The starting design is a nanobody modelled against an anti-sigma factor antagonist from a Solirubrobacterales bacterium. It lies across a largely helical face of the target, which it meets with CDR2, parts of the other two loops and some framework.

Target sequence: MQCAATPLRIETVERGGSLVLVVEGELDIATSPALDEALVRARATNAPRIVVQLDGVSFIDSTGLHVLIKHTGATVGHARIHLTKGSPQTQRLFELSGAFDYLPFVVD

Starting nanobody: QVQLQESGGGLVQPGGSLRLSCAASGTTISRKGLGWYRQAPGKERELVASIFSGDFQFYAESVEGRFTISRDNVKNTLYLQMNSLKPEDTAMYYCRDLMSPSWGQGTQVTVSS

The two are predicted to dock like this:
Amino acid sequence: MQCAATPLRIETVERGGSLVLVVEGELDIATSPALDEALVRARATNAPRIVVQLDGVSFIDSTGLHVLIKHTGATVGHARIHLTKGSPQTQRLFELSGAFDYLPFVVD
Amino acid sequence: QVQLQESGGGLVQPGGSLRLSCAASGTTISRKGLGWYRQAPGKERELVASIFSGDFQFYAESVEGRFTISRDNVKNTLYLQMNSLKPEDTAMYYCRDLMSPSWGQGTQVTVSS
Repeated sequence: MQCAATPLRIETVERGGSLVLVVEGELDIATSPALDEALVRARATNAPRIVVQLDGVSFIDSTGLHVLIKHTGATVGHARIHLTKGSPQTQRLFELSGAFDYLPFVVD
Repeated sequence: QVQLQESGGGLVQPGGSLRLSCAASGTTISRKGLGWYRQAPGKERELVASIFSGDFQFYAESVEGRFTISRDNVKNTLYLQMNSLKPEDTAMYYCRDLMSPSWGQGTQVTVSS
């Protein structure tokens, strides 16, 4: 699979008491630092809940997945950050890698 | 009762190598999501490598192909091979089940010229 041709865009919005990071594009070695930085900033706020919306993500590689694991699985109390499941392709990656059970997905 | 014990740390010169071990007892590690973390003085712990049930491996950018995480299912042991070590790699290193709230004692790695 080729590297991203579309830049990653991250929009931060406040929605019903949650801070939502709306992520669009591809997460790879070139773009994942932007998500990492956005999550650092989000964690530094007083928002009681952070949601990473992955619906607009068309591709994630191992570097992107590392960033997600880093911010959601590092310490006790990670209920503050949740993920949407994203596209069927993204969900398949989570399942095949074995990471699916280790990621805190939003329950609707 | 699951226990993970870190070993293999030490003092090494820049450019050197170390292999850390994480011996598991009380459970089989072959299907677990496991990680190596490090914590330098005055800094937060950071995830540097993880491995999952499909033997997929993920790494922090800062260790850019210098570190290799692996597991040996026969010995029930997780490893971190660290090559081309830099002073900024100096830290206490911990292995951990990614779902566990618990931390072990860790193993110290010191990279000093």

Residues are numbered sequentially along each chain, not by an antibody scheme. All structures and outcomes here are computed for the interface, and none is measured.

In CDR2, F52 rests against target I69, G98, A99 and Y102, F56 against target L96 and S97, and F58 against target S62, L65, H66 and S97. The backbones of framework L47 and A60 hydrogen-bond to target H66. Target Y102 bonds to the backbone of G33 in CDR1 and is flanked by L98 and M99 of CDR3.

The first candidate is G54S, at a CDR2 glycine that only grazes target L96 and S97. The predicted complex is about equally stable, so the starting design remains the incumbent. The serine hydrogen-bonds to the backbone of target S97, a gain perhaps offset by the cost of shedding water.

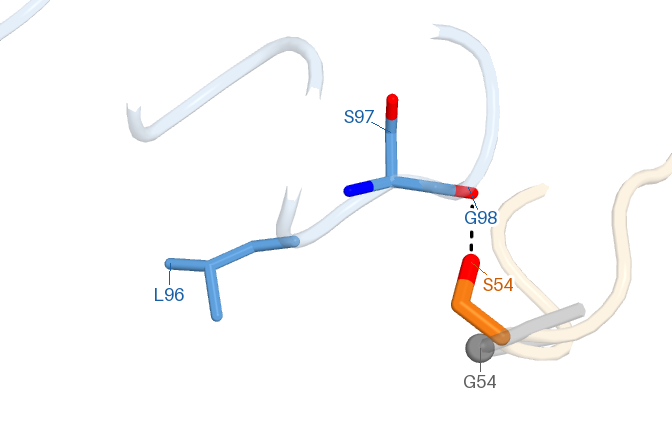
G54S near target L96, S97 and G98, with the old side chain gray, the new one orange and the target's residues blue. The close-ups each come from a single predicted structure, whose polar contacts are dashed; a bond that most other predictions lack is treated as absent in the text.

Next comes S53R+L98F+M99R. S53 in CDR2 brushes target S97 and G98, while L98 and M99 lean on target Y102. Predicted binding is better, and this becomes the incumbent. R53 and R99 hydrogen-bond to the backbones of target E95 and D101, respectively, and F98 lies against target Y102. Long hydrogen-bond donors and an aromatic neighbor for the tyrosine plausibly suit this edge, though the credit cannot be divided.

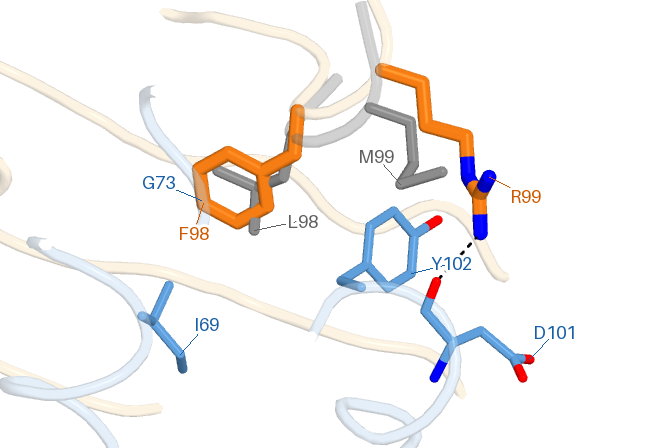
L98F and M99R with target I69, D101 and Y102.

F52E replaces the ring seated among target I69, G98, A99 and Y102. The variant is predicted to bind far more weakly than the incumbent. No reliable pose emerges, probably because this mostly nonpolar patch offers nothing to pay for burying a carboxylate.

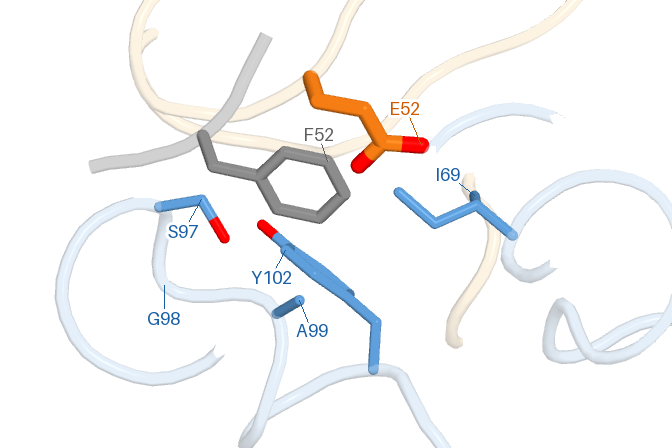
F52E with target I69, G98, A99 and Y102.

Y59W+P101A changes a CDR2 tyrosine that skims target H66 and a CDR3 proline with no steady contact. The modelled consequence is strengthened binding, and both substitutions are carried forward. W59 meets target S62, and A101 just reaches target V76. Elsewhere, the backbone of binder Q57 bonds to target S62 and binder E64 meets target I29, so the benefit may be partly indirect.

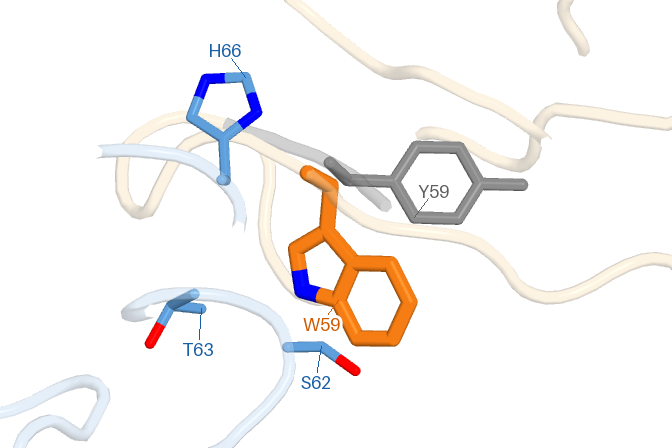
Y59W with target S62, T63 and H66.

F98W enlarges the CDR3 ring that now touches target I69, A74 and Y102. The computed complex is much less stable. The tryptophan still reaches target I69 and Y102, but the nanobody shifts, and its L47 loses target H66 and K70. The indole seems too bulky to fit without moving the whole binder.

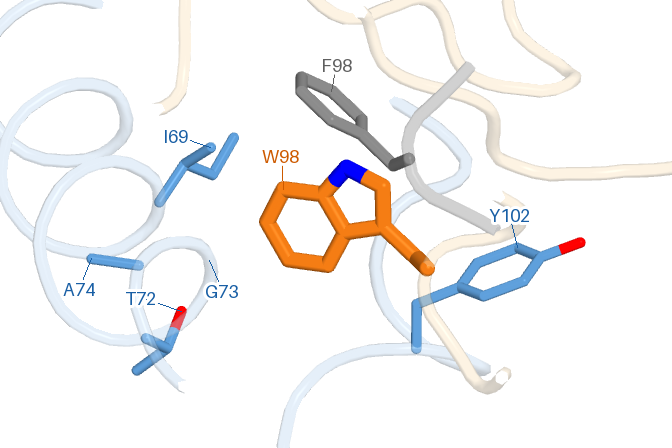
F98W with target I69, G73, A74 and Y102.

In G33R+F58Y+R99P, the affected residues are G33, bonded to target Y102; F58, spread over target S62, L65, H66, I69 and S97; and R99, touching target D101 and Y102. Binding is predicted to be far worse. The pose moves, R33 lacks the glycine's hydrogen bond, Y58 slides toward target K70, and P99 makes no lasting contact. Any of these could be responsible.

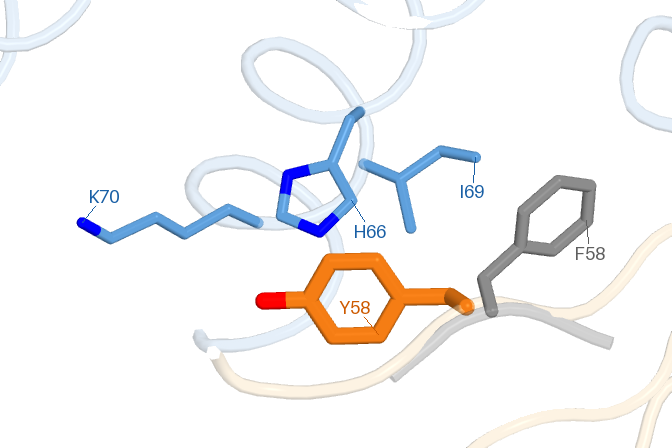
F58Y with target H66, I69 and K70, the old binder laid onto the new pose.

S50N alters a CDR2 serine in light contact with target I69. This variant is expected to bind more weakly than the incumbent. The nanobody settles differently, with N50 just reaching target A74 and binder L47 parted from target H66 and K70. There may be little room here for anything beyond serine.

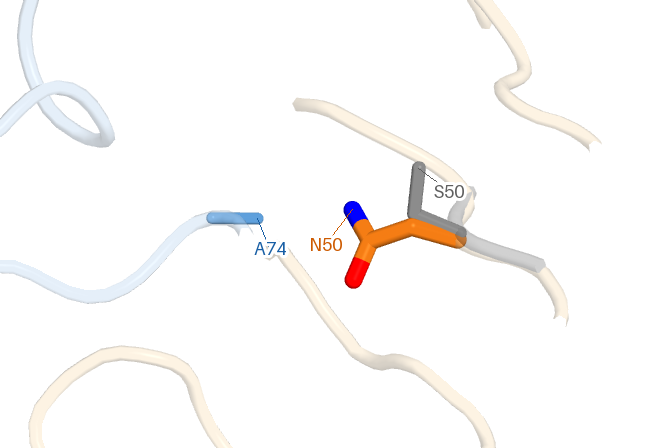
S50N with target A74, the old binder laid onto the new pose.

F58G removes the ring covering target S62, L65, H66, I69 and S97. The prediction is strengthened binding, and the variant takes over as incumbent. The backbone of G58 and binder S50 now hydrogen-bond to target H66, while binder F52 extends onto target L65 and S97. Some contacts go, including the bond from binder L47 to target H66. Despite its broad packing, the ring probably kept CDR2 from settling against the helix.

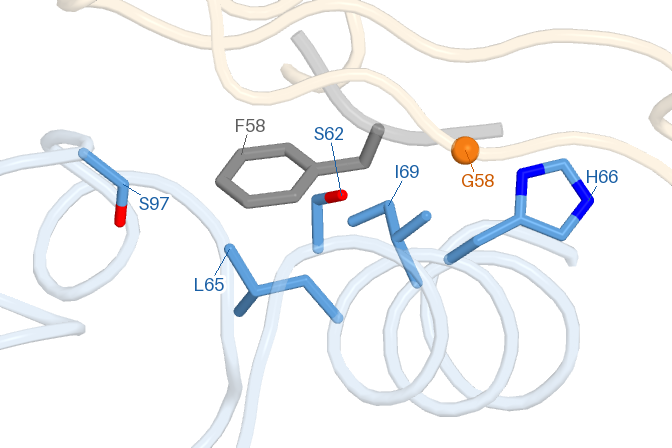
F58G with target S62, L65, H66, I69 and S97.

G58D+D97G changes that glycine, bonded to target H66, and a CDR3 aspartate at the fringe of target Y102. The modelled complex is far less stable. D58 contacts target S62, T63 and H66 but lacks the backbone bond to the histidine, and G97 has no steady partner. A crowded charge at 58 or a loosened CDR3 could each explain it.

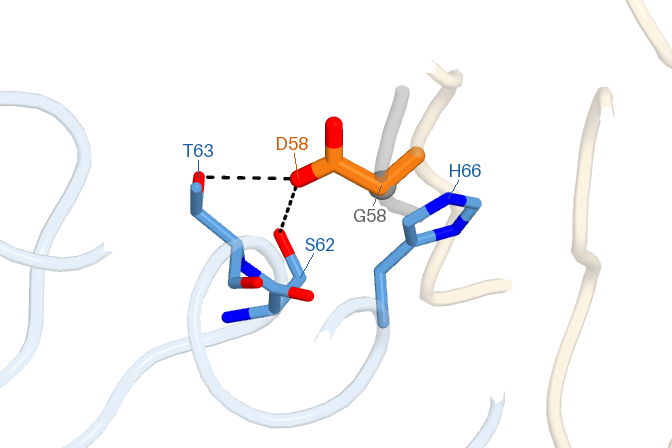
G58D with target S62, T63 and H66.

R31P replaces a CDR1 arginine that scarcely meets target Y102. Predicted binding is worse. The proline makes no consistent contact, and binder F52 loses target A99. Such small changes explain little, although proline may distort the loop leading into G33.

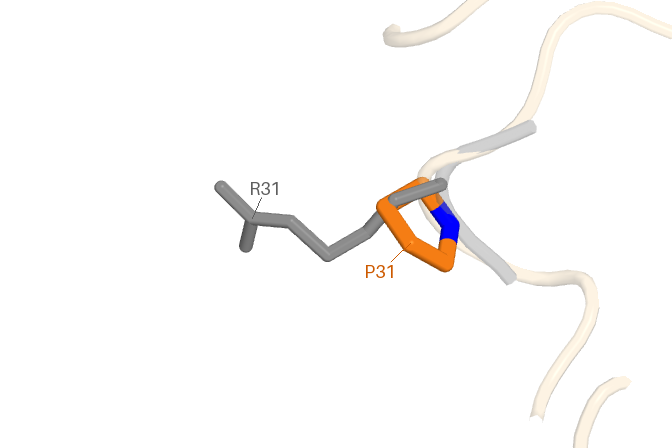
R31P, with no target residue close enough to be drawn.

S50E+W59E puts acids in place of the serine bonded to target H66 and the tryptophan now only grazing it. The variant is predicted to bind much more weakly. Both glutamates keep those contacts, but binder F52 and R53 lose packing on target S97, and binder Q57 loses its bond to target S62. Added bulk at 50 or the new charges may unseat CDR2.

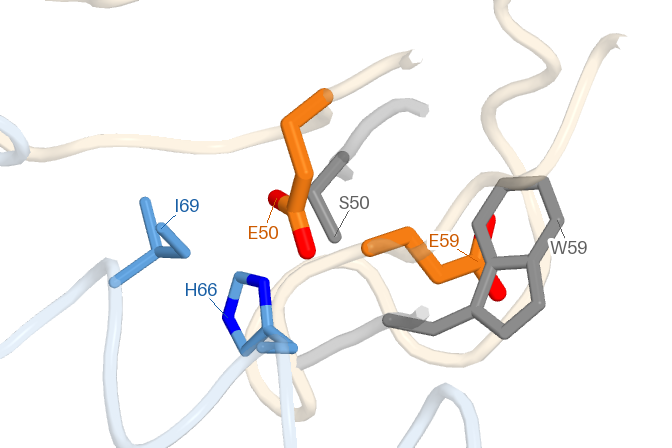
S50E and W59E with target H66 and I69.

S50Q tests a neutral replacement for the same serine beside target H66. The computed result is greatly weakened binding. Glutamine still bonds to the histidine, and only the packing of binder L47 on target K70 disappears, so the contacts hardly account for the drop. Taken with asparagine and glutamate, it suggests that size matters here even without charge.

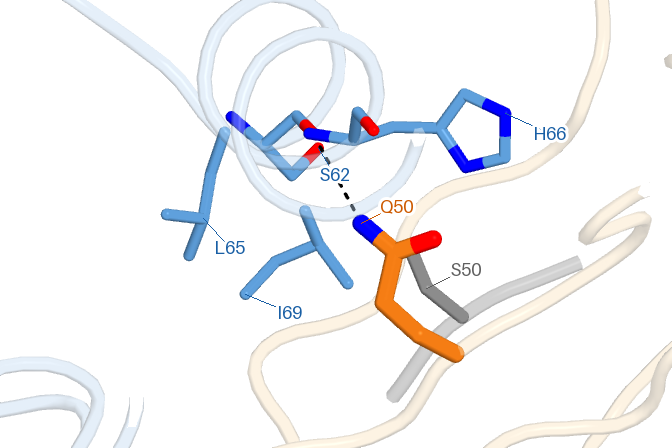
S50Q with target S62, L65, H66 and I69.

G33P substitutes the CDR1 glycine whose backbone bonds to target Y102. The predicted complex is less stable. Proline packs against target G98 and Y102, but the hydrogen bond is gone and binder F52 loses the tyrosine. A side chain here probably obstructs the tyrosine's close approach, and proline also lacks a backbone NH.

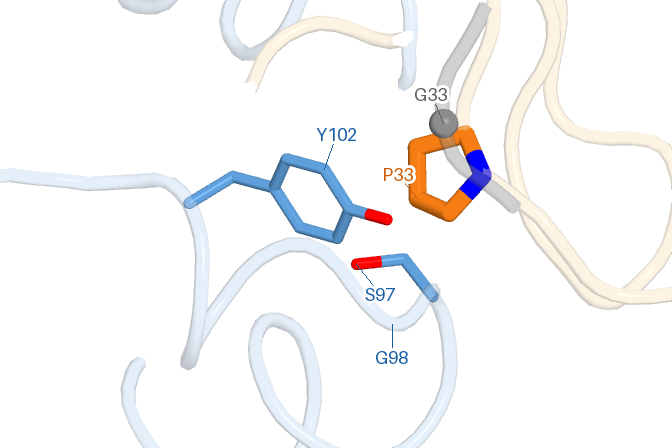
G33P with target S97, G98 and Y102.

S50D+F52Y+R53W alters the serine at target H66, the ring spanning target L65 to Y102, and the arginine bonded to the backbones of target E95 and S97. Modelled binding is far worse. There is no trustworthy pose to interpret, and the result cannot tell us whether tyrosine alone would be tolerated at 52.

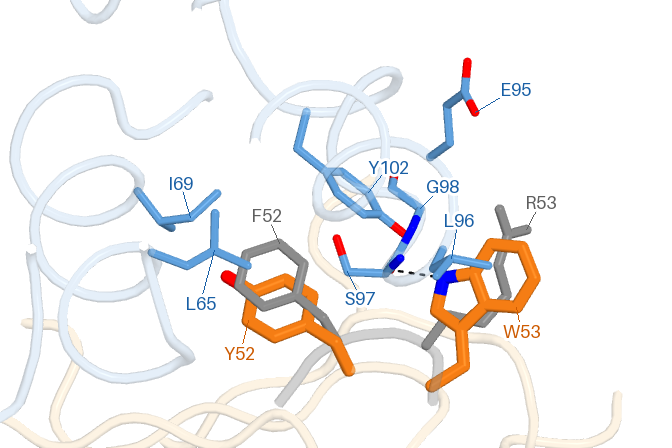
F52Y and R53W with target L65, I69, E95, S97 and Y102.

In G54S+G58L+F98L, G54 starts without a steady contact, G58 bonds to target H66, and F98 touches target I69 and Y102. The variant is expected to bind more weakly than the incumbent. S54 and L98 gain bonds to the backbones of target S97 and A74, respectively. However, L58 occupies the old ring's place, binder S50 loses its bond to target H66, and binder F52 leaves target L65 and S97. That undoes gains seen with F58G, making L58 a plausible but unproven cause.

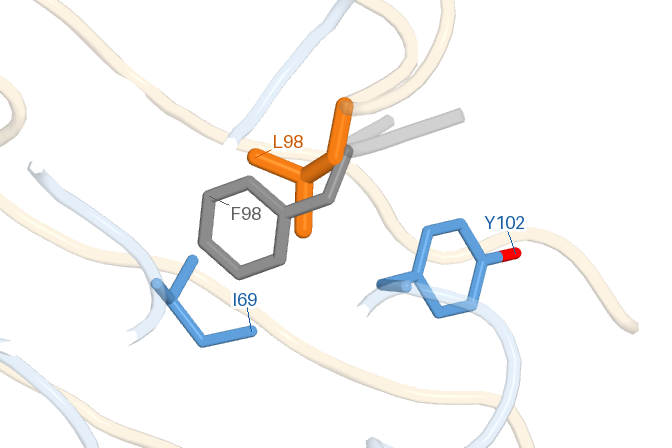
F98L with target I69 and Y102.

W59Y restores the original tyrosine where tryptophan skims target H66. The predicted effect is strengthened binding, giving a new incumbent. Tyrosine touches the histidine just as lightly, so the contacts offer no explanation. Tryptophan may have been useful only alongside F58, or the earlier gain may have come from P101A.

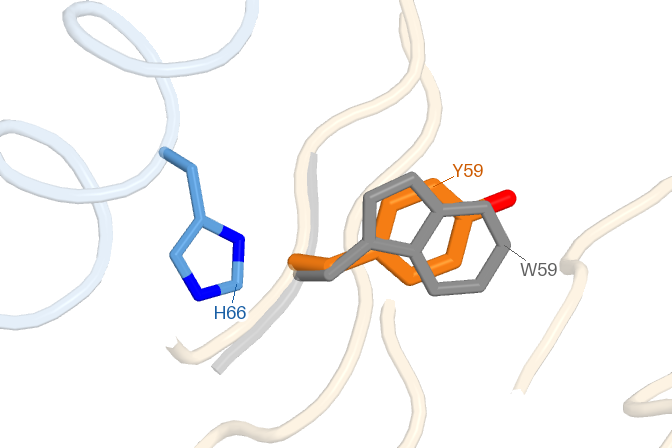
W59Y with target H66.

R99K exchanges the CDR3 arginine resting on target Y102 for another base. The computed complex is about as stable as before, and arginine stays. Lysine lies against target D101 and Y102, suggesting that either long, positive side chain will serve.

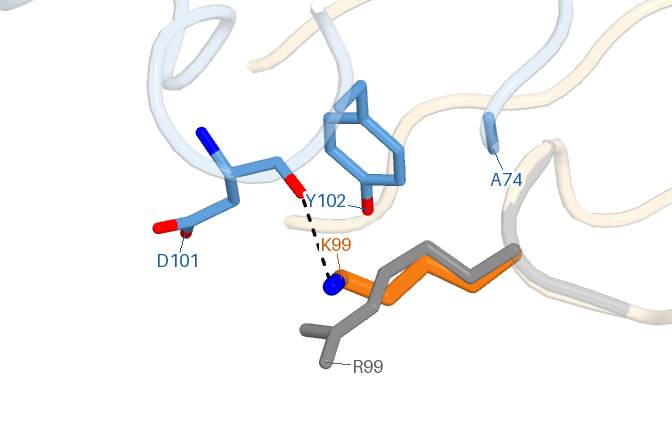
R99K with target A74, D101 and Y102.

G33V+F52M+G58T changes the glycines bonded to target Y102 and H66, along with the central phenylalanine. Predicted binding is much worse. V33 packs on the tyrosine without the hydrogen bond, and M52 misses target L65 and Y102. T58 bonds to target H66, but binder S50 no longer does. A new salt bridge from binder R53 to target D101 apparently cannot offset these losses.

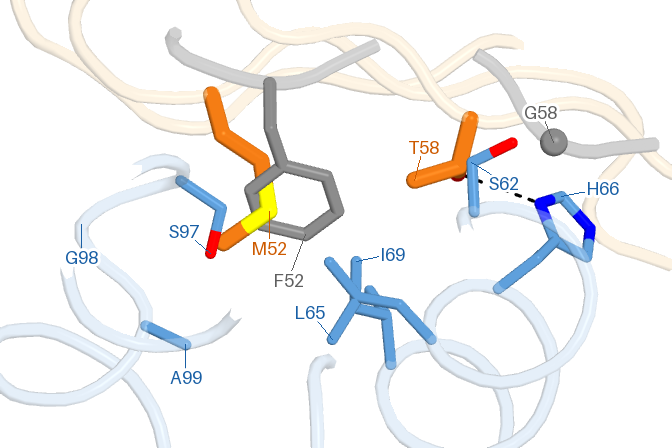
F52M and G58T with target L65, H66, I69, S97 and A99.

F52S+Y59K replaces the ring touching target L65, I69, S97, A99 and Y102, and the tyrosine grazing target H66. The variant is predicted to bind far more weakly. S52 retains only target S97, bonding to its backbone, while K59 stays peripheral and binder R53 again pairs with target D101. Lost nonpolar packing is the likeliest cause, though the lysine may contribute.

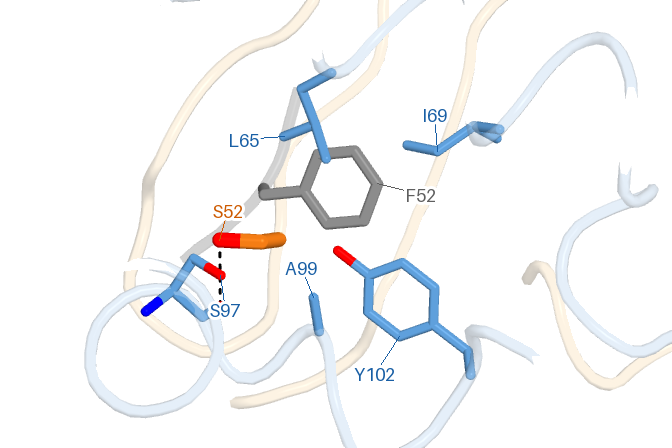
F52S with target L65, I69, S97, A99 and Y102.

The best design overall is the incumbent established by W59Y, which differs from the start by S53R+F58G+L98F+M99R+P101A. It has a confidently modelled interface and is predicted to bind far better than the starting nanobody.

Final nanobody: QVQLQESGGGLVQPGGSLRLSCAASGTTISRKGLGWYRQAPGKERELVASIFRGDFQGYAESVEGRFTISRDNVKNTLYLQMNSLKPEDTAMYYCRDFRSASWGQGTQVTVSS

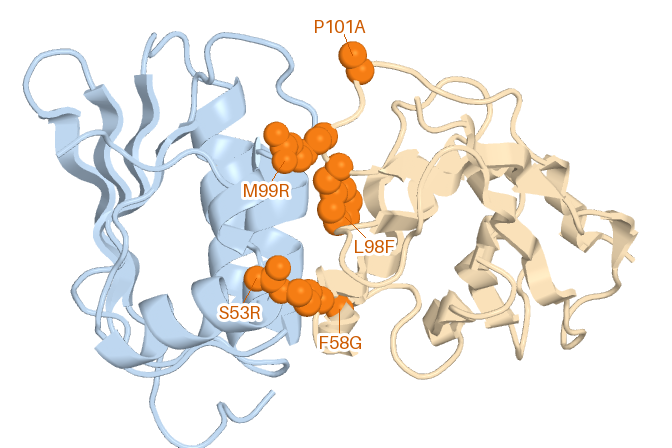
The whole final complex, with the target pale blue, the binder pale orange and the side chains that differ from the start as orange spheres.

For this target, the predictions favor a nonpolar center bordered by close hydrogen bonds. Binder F52 covers target L65, I69, A99 and Y102, supported by binder F56 on target L93 and L96 and binder F98 on target I69 and Y102. Around target H66, they favor small binder residues, serine at 50 and glycine at 58, and glycine at 33 likewise lets the backbone reach target Y102. At the binder's rim, arginine at 53 reaches the backbone of target E95, arginine or lysine suits 99, and tyrosine is preferred to tryptophan at 59.

The models argue against charge at binder position 52, larger residues at 50, tryptophan at 98 and proline at 31 or 33. Refilling 58 also fares poorly, though it was only tried alongside other substitutions. Here a close fit of the nanobody's backbone appears to matter more than extra side-chain contacts.